Side-chain swaps in a minibinder against chloramphenicol phosphotransferase

The target was chloramphenicol phosphotransferase from Alphaproteobacteria.

Target sequence: MLAPATVATGFWADMARAARIVLLNGPGSVGKSSVAAALQAIAPRPLLHLSMDRFCEMLPDRFQDHADTFLFDTRQVGGQTETGVVTGAKGRALLAAMRRSVAALADAGFDLVVDDVWLDGEPADYAGLLRGHRVWRVGLTAPLAVLEERERDRDDRALGLARAQLPLVHRDVAYDLTIDTAGVTAEDVARRIAALAGLLAP

Starting minibinder: MKRPPSRDSSSDAREILRAIRDLAFNGASEEDVERVREKIREADLSENERENLEYLADKLASSLDNEEAKRELQKGFAQIP

Predicted starting complex, target first:
């Protein structure tokens, strides 16, 4: 019996390899996208950055603040801004589809860093969807004051999101690694995650 | 998630939103839904606020005899303090 030619060797090796998937969870403004970019800068294989915010941006403008998708509700509580999000059925369906897309990309042979926000524990979909791949759950956190300072320094984000999210985002979540991002660089955080997930190996 | 900075919901919009949430969890009647719709008609709301609250009132109405619709509406409010 003859072994397949060069094409078959490369193809089967890639299809047999489990993908390396880093799930980043944390509140808005904690630094998830900066850490993802830093991970991509040091990984020797293509590392895809898939983010909840990029999926939400696919919605047309009239559905960016809408009860069927994501409706923002900002209020003042004791002089502090707090922004909750009402999620509509289409918004939840979009995020479920994003999570299925993680699996599709991993099955296609790509390593991933996934930038997500979990407000009711880890999404139950991931356990079944990512079976057969190597998955690390990384929690990013920071003191609320730090998160709120970062929010104020940005012009592309509603104020008060972190205040609403921080009490919920880490509740009942099991992590492989938790990192406080205050006072450290995205590059330092990325090196720790890459070591954990083996992302520096070709 | 992105949202234009510096914009707060009106006081009336927040009150009506909270009323819909409470009814979704505590149980609503057809009379409750009509009362919510009347509040929406009478309140000083932006066009966007009115449209979104009317949408949610319609979802509340759908939840009256449909447990799945009720659970979906409740899920939508999980992040509202």

All structures and effects of sequence changes described here were inferred from computer predictions, not measured.

With Arg14Ala and Pro81Thr, the binder was predicted to hold the target far less firmly than the starting design, which served as the first reference. Arg14, in the binder's first helix, had packed against the target's Arg75, while the terminal Pro81 had only grazed the surface. No reliable pose emerged, so neither swap could be singled out.

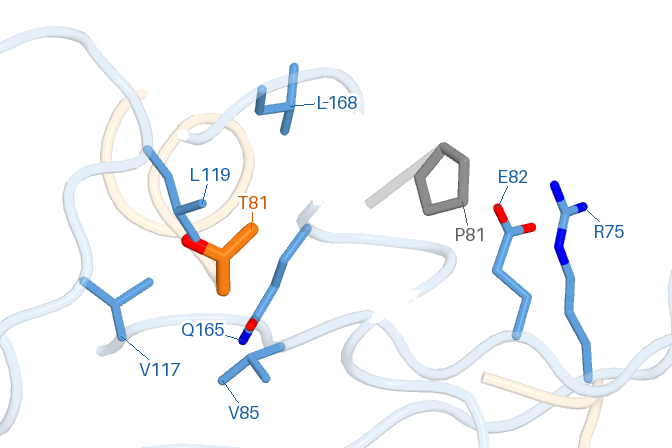
Pro81Thr overlaid on the reference pose near the target's Arg75 and Glu82, with the old side chain gray, the new one orange and target residues blue. Each close-up shows one of several predicted models, with close polar atoms joined by dashes; the description keeps to bonds found in a majority of the models.

The pair Arg7Tyr and Glu72Gln fell far below the reference in the prediction, leaving the binding position uncertain. Arg7 had hardly met the target, but Glu72, in the binder's fourth helix, had formed a salt bridge with the target's Arg92. Neutral glutamine cannot pair charges, which may have contributed.

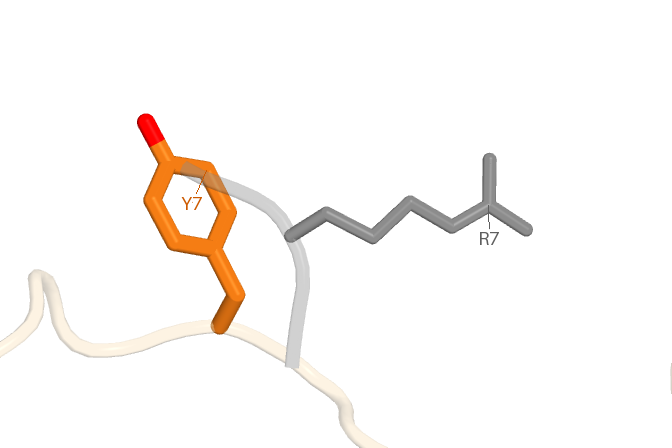
Arg7Tyr overlaid on the reference pose, with no target residue close enough to draw.

The expected effect of Leu17Arg was weaker binding. In the first helix, leucine had packed against the target's strand residues Asp73 and Val86. Arginine gained a salt bridge to Asp73 but lost Val86, and the binder's Arg18 lost its own bridge to Asp73. One ion pair apparently just replaced another, at the cost of hydrophobic contact.

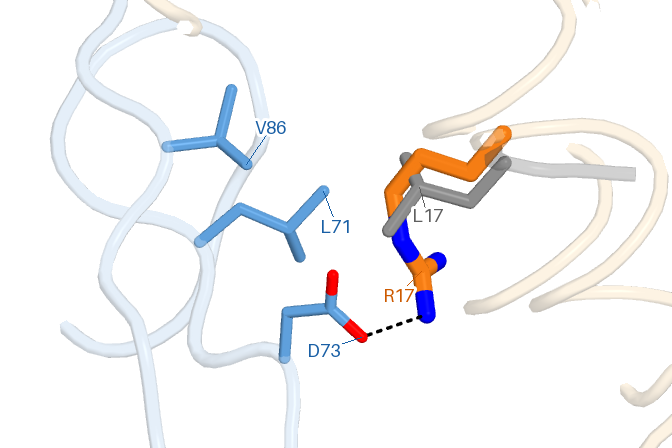
Leu17Arg beside the target's Leu71, Asp73 and Val86.

With Met1Ile and Asn52Val, the modelled hold was far weaker and no dependable pose remained. Met1 had lain against the target's Met52, Phe70, Phe72 and Val85, while Asn52, in the third helix, had hydrogen-bonded to the target's backbone at Asp65 and Ala67. Branched isoleucine lacks methionine's flexible reach, and valine's side chain cannot hydrogen-bond; either could have mattered.

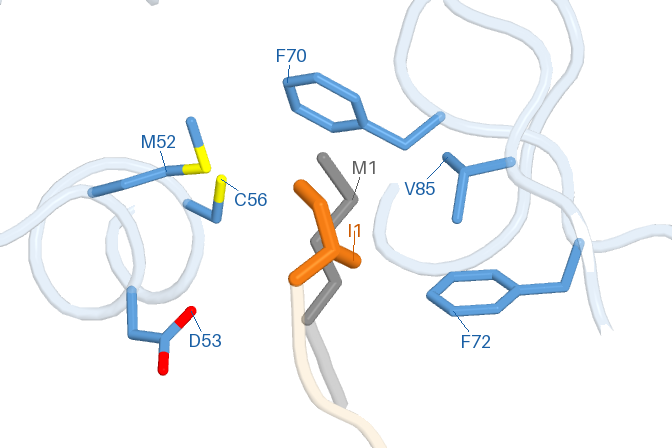
Met1Ile among the target's Met52, Phe70, Phe72 and Val85.

Arg14Ser with Glu72Lys was computed to underperform the reference by a wide margin, without a trustworthy pose. Serine shortened the side chain that had reached the target's Arg75, and lysine put a positive charge where the target's Arg92 had found a negative partner. Lost packing and repulsion were both plausible causes.

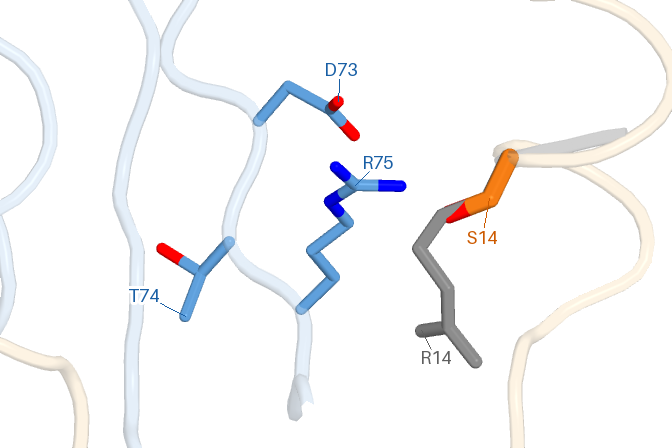
Arg14Ser overlaid on the reference pose near the target's Asp73, Thr74 and Arg75.

The predicted effect of Arg3Gln and Pro81Glu was weaker binding. These residues, at opposite ends of the binder, touched the target only lightly before and after, near its Phe72 and Arg75 respectively. The contacts did not explain the decline.

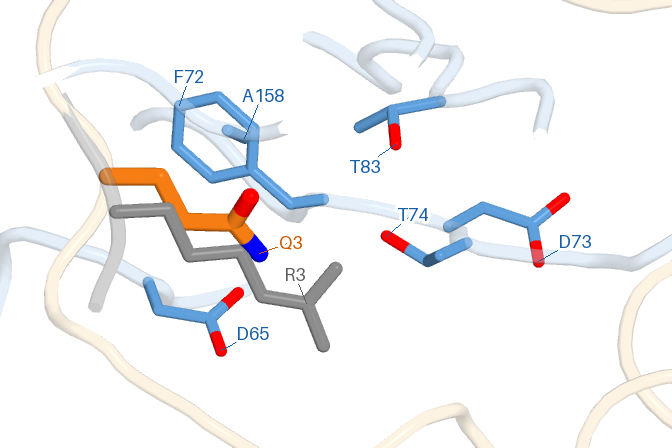
Arg3Gln near the target's Phe72 and Ala158.

With Tyr55Phe, the binder was predicted to hold the target more firmly, and this variant became the reference. The third-helix ring still packed on the target's Ala67 and Asp68, although removing the hydroxyl ended a hydrogen bond to Asp68. Elsewhere, the binder's Pro4 gained packing on the target's Ala158, and its Lys2 lost a salt bridge to Glu57. The ring seemed to matter more than the hydroxyl, whose bond may have barely repaid the cost of shedding water.

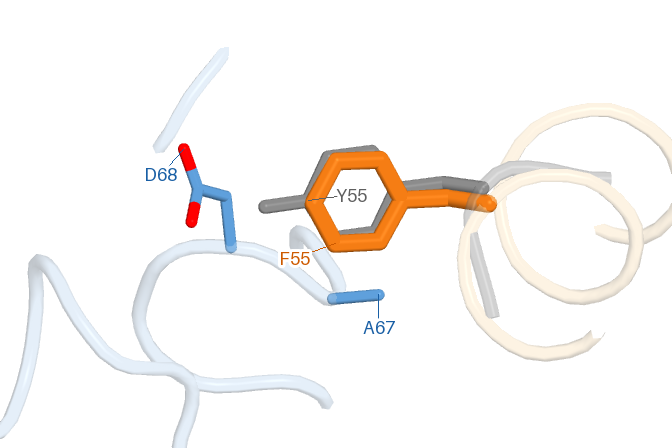
Tyr55Phe against the target's Ala67 and Asp68.

Leu17Tyr left the binder far behind the reference in the prediction, with no convincing pose. The space by the target's Asp73 and Val86 had accommodated leucine. Since arginine had also fared worse there, the site probably suited a compact hydrophobic group better than a larger one with a polar tip.

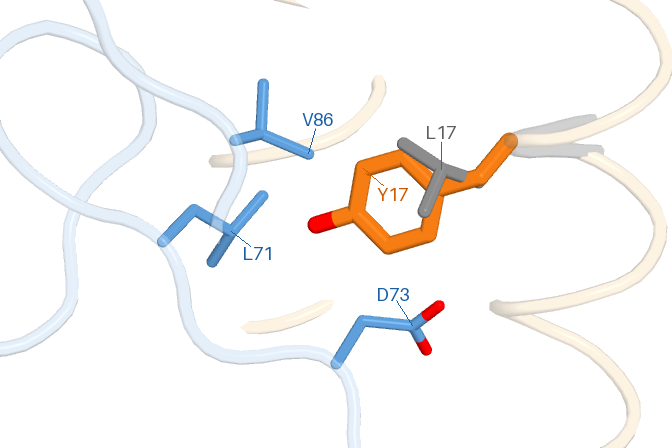
Leu17Tyr overlaid on the reference pose by the target's Leu71, Asp73 and Val86.

The expected effect of Ser9Thr and Lys59Glu was stronger binding, and both were carried forward. In the binder's opening loop, threonine kept serine's hydrogen bonds to the target's Asp73 and the backbone of Thr74. Position 59 made no lasting contact either way. The binder's Gln79 gained packing on the target's Val85, while Arg3 and Arg18 each lost a contact. Threonine may have stiffened the loop, but the gain could not be assigned to either swap.

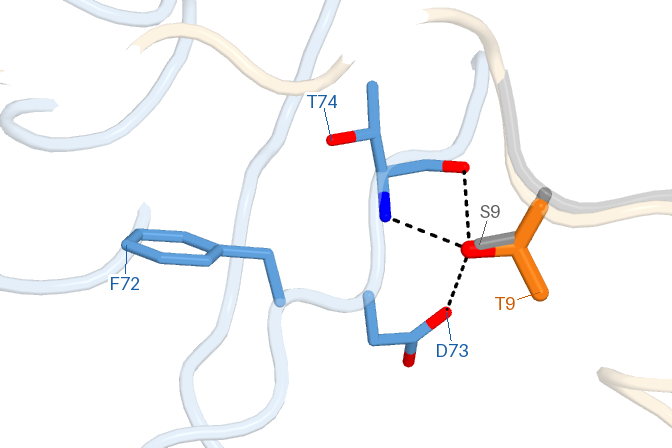
Ser9Thr beside the target's Phe72, Asp73 and Thr74.

With Asp8Asn and Thr9Leu, the computed hold was far weaker. Asp8 had hydrogen-bonded to the target's Gln76, whereas asparagine merely packed on Thr74. Leucine rested against the target's Asp73 but kept none of threonine's hydrogen bonds, even the one between backbones. The loop appeared to need its polar attachments to this strand.

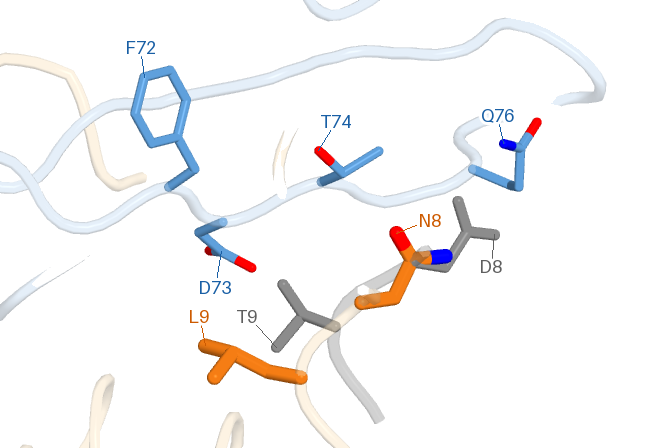
Asp8Asn and Thr9Leu along the target's Asp73, Thr74 and Gln76.

Asp65Asn roughly matched the reference in the prediction and was not retained. This binder loop position had no steady target contact with either side chain, consistent with its charge mattering little.

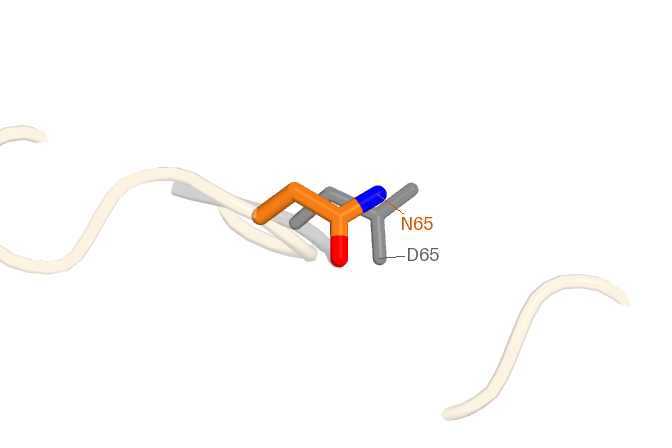
Asp65Asn, with no target residue close enough to draw.

The predicted effect of Lys75Arg and Gly76Arg was much weaker binding, with no reliable pose. In the fourth helix, Lys75 had packed on the target's Arg92, and Gly76 had shared a backbone hydrogen bond with its Thr87. Glycine permits a close approach that arginine could obstruct, although the paired swaps left this unproven.

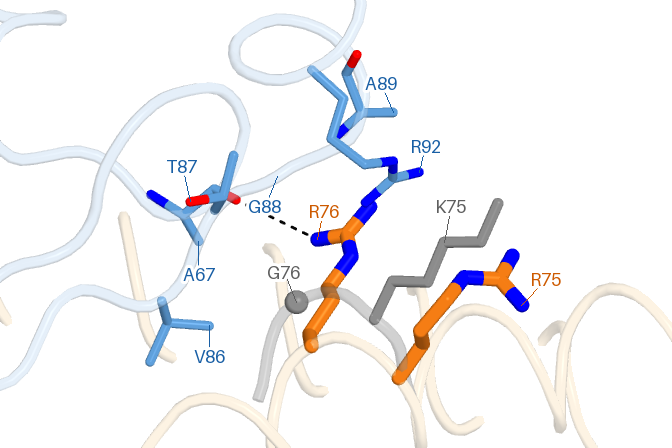
Lys75Arg and Gly76Arg near the target's Val86, Thr87 and Arg92.

With Asn48Arg and Glu72Ile, the binder was predicted to hold the target less firmly. Where asparagine had only brushed the target, Arg48 hydrogen-bonded to its backbone at Arg62 and Asp65, and the binder's Lys75 found a salt bridge to Asp120. Ile72 packed on the target's Ala89 and Arg92 but lost both the salt bridge and the hydrogen bond to Arg92. The new contacts apparently did not make up for that loss.

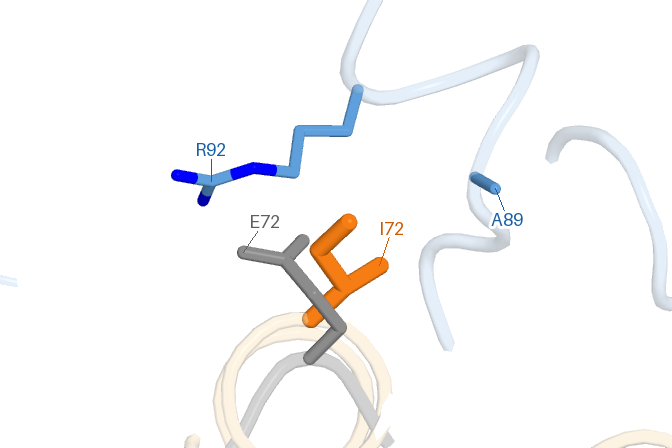
Glu72Ile beside the target's Ala89 and Arg92.

Thr9Lys with Pro81Ile was computed to underperform the reference. Lysine traded the hydrogen bonds to the target's Asp73 and Thr74 for a salt bridge with Asp65, and isoleucine packed on Leu95 and Leu119 instead of Arg75. The binder's Asp8 lost its bond to Gln76, while Leu17 and Ile80 both left Val86. Loosening along the target's strands probably outweighed the gains.

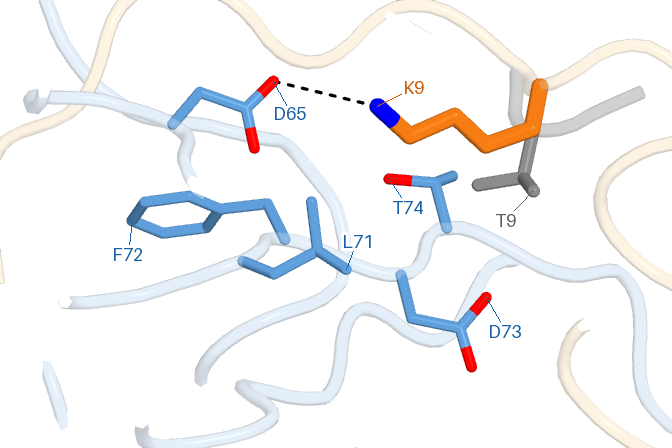
Thr9Lys near the target's Asp65, Asp73 and Thr74.

The expected effect of Ser11Pro and Ala24Leu was stronger binding, and this variant became the reference. Neither first-helix position touched the target steadily before or after, and the binder's Lys75 lost its packing on the target's Arg92, so contacts did not account for the gain. Proline near the start of a helix can steady it, and leucine might have improved internal packing, but both ideas remained conjecture.

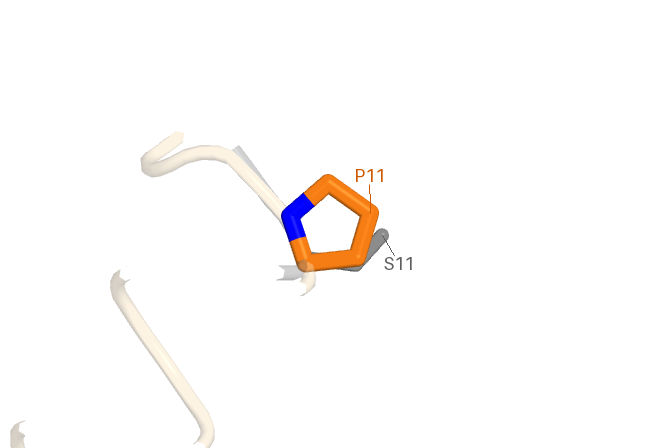
Ser11Pro, with no target residue close enough to draw.

With Phe55Asn and Pro81Ala, the modelled hold was far weaker. Phenylalanine had packed across the target's His66, Ala67 and Asp68, which the smaller, polar asparagine only skimmed. Alanine likewise reduced proline's packing on the target's Arg75 to a light touch. Loss of the broad ring seemed a likely cause, though it was not tested alone.

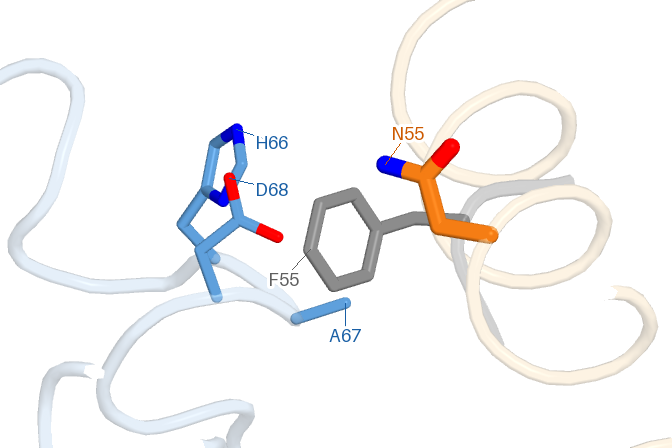
Phe55Asn beside the target's His66, Ala67 and Asp68.

Thr9Tyr fell far short of the reference in the prediction. Tyrosine packed on the target's Leu71 but gave up every hydrogen bond to Asp73 and Thr74, and the binder's Asp8 lost hold of Gln76. Together with leucine and lysine, this lone swap suggested that position 9 needed a small side chain carrying its hydroxyl close to the backbone.

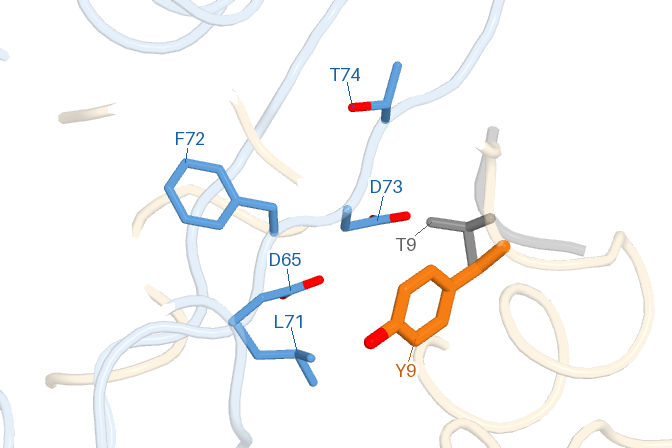
Thr9Tyr near the target's Leu71, Asp73 and Thr74.

The predicted effect of Asn48His and Leu73Glu was much weaker binding, without a dependable pose. The binder's Asn48 and Leu73 had only grazed the target's Asp65 and Arg92 respectively, so lost contacts explained little. A charge replacing leucine might have unsettled the binder's fourth helix.

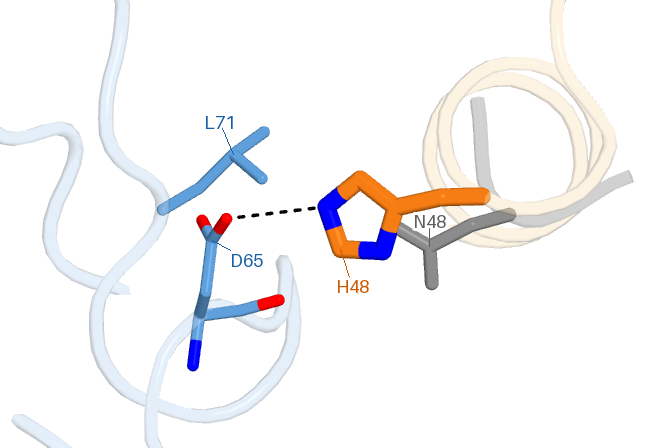
Asn48His near the target's Asp65 and Leu71.

The best design carried Ser9Thr, Ser11Pro, Ala24Leu, Tyr55Phe and Lys59Glu. It was predicted to bind far better than the starting design, with a confidently modelled interface.

Final sequence: MKRPPSRDTSPDAREILRAIRDLLFNGASEEDVERVREKIREADLSENERENLEFLADELASSLDNEEAKRELQKGFAQIP

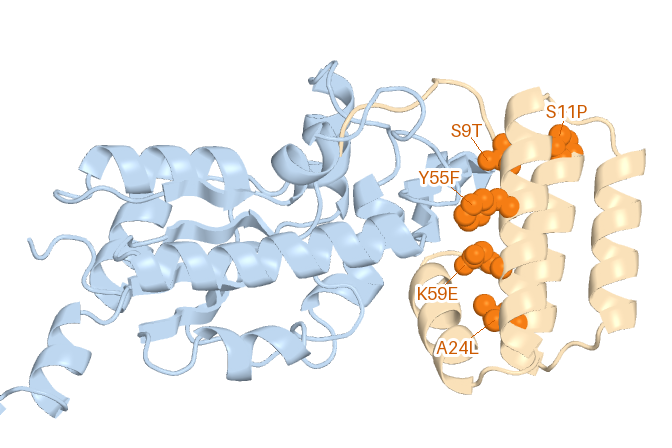
The final complex, with the target pale blue, the binder pale orange and the side chains that differ from the start as orange spheres.

The predictions favored a binder that combined hydrogen bonds and hydrophobic packing along the target's strands with an aromatic contact on the adjoining loop. Single swaps gave the clearest guidance: a small hydroxyl-bearing residue at binder position 9 for the target's Asp73 and Thr74, leucine at 17 against Val86, and phenylalanine at 55 over His66 to Asp68.

Paired swaps more tentatively favored keeping the binder's Met1 against the target's Phe70 and Phe72, Asp8 at Gln76, Arg14 at Asp73 and Arg75, Asn52 at the Ala67 backbone, Glu72 opposite Arg92, and Gly76 beside Thr87. The predictions disfavored larger side chains at 9, 17 and 76, a small polar one at 55, and loss of the negative charge at 72. New salt bridges did not bring a predicted gain when they came at the expense of established packing or hydrogen bonds.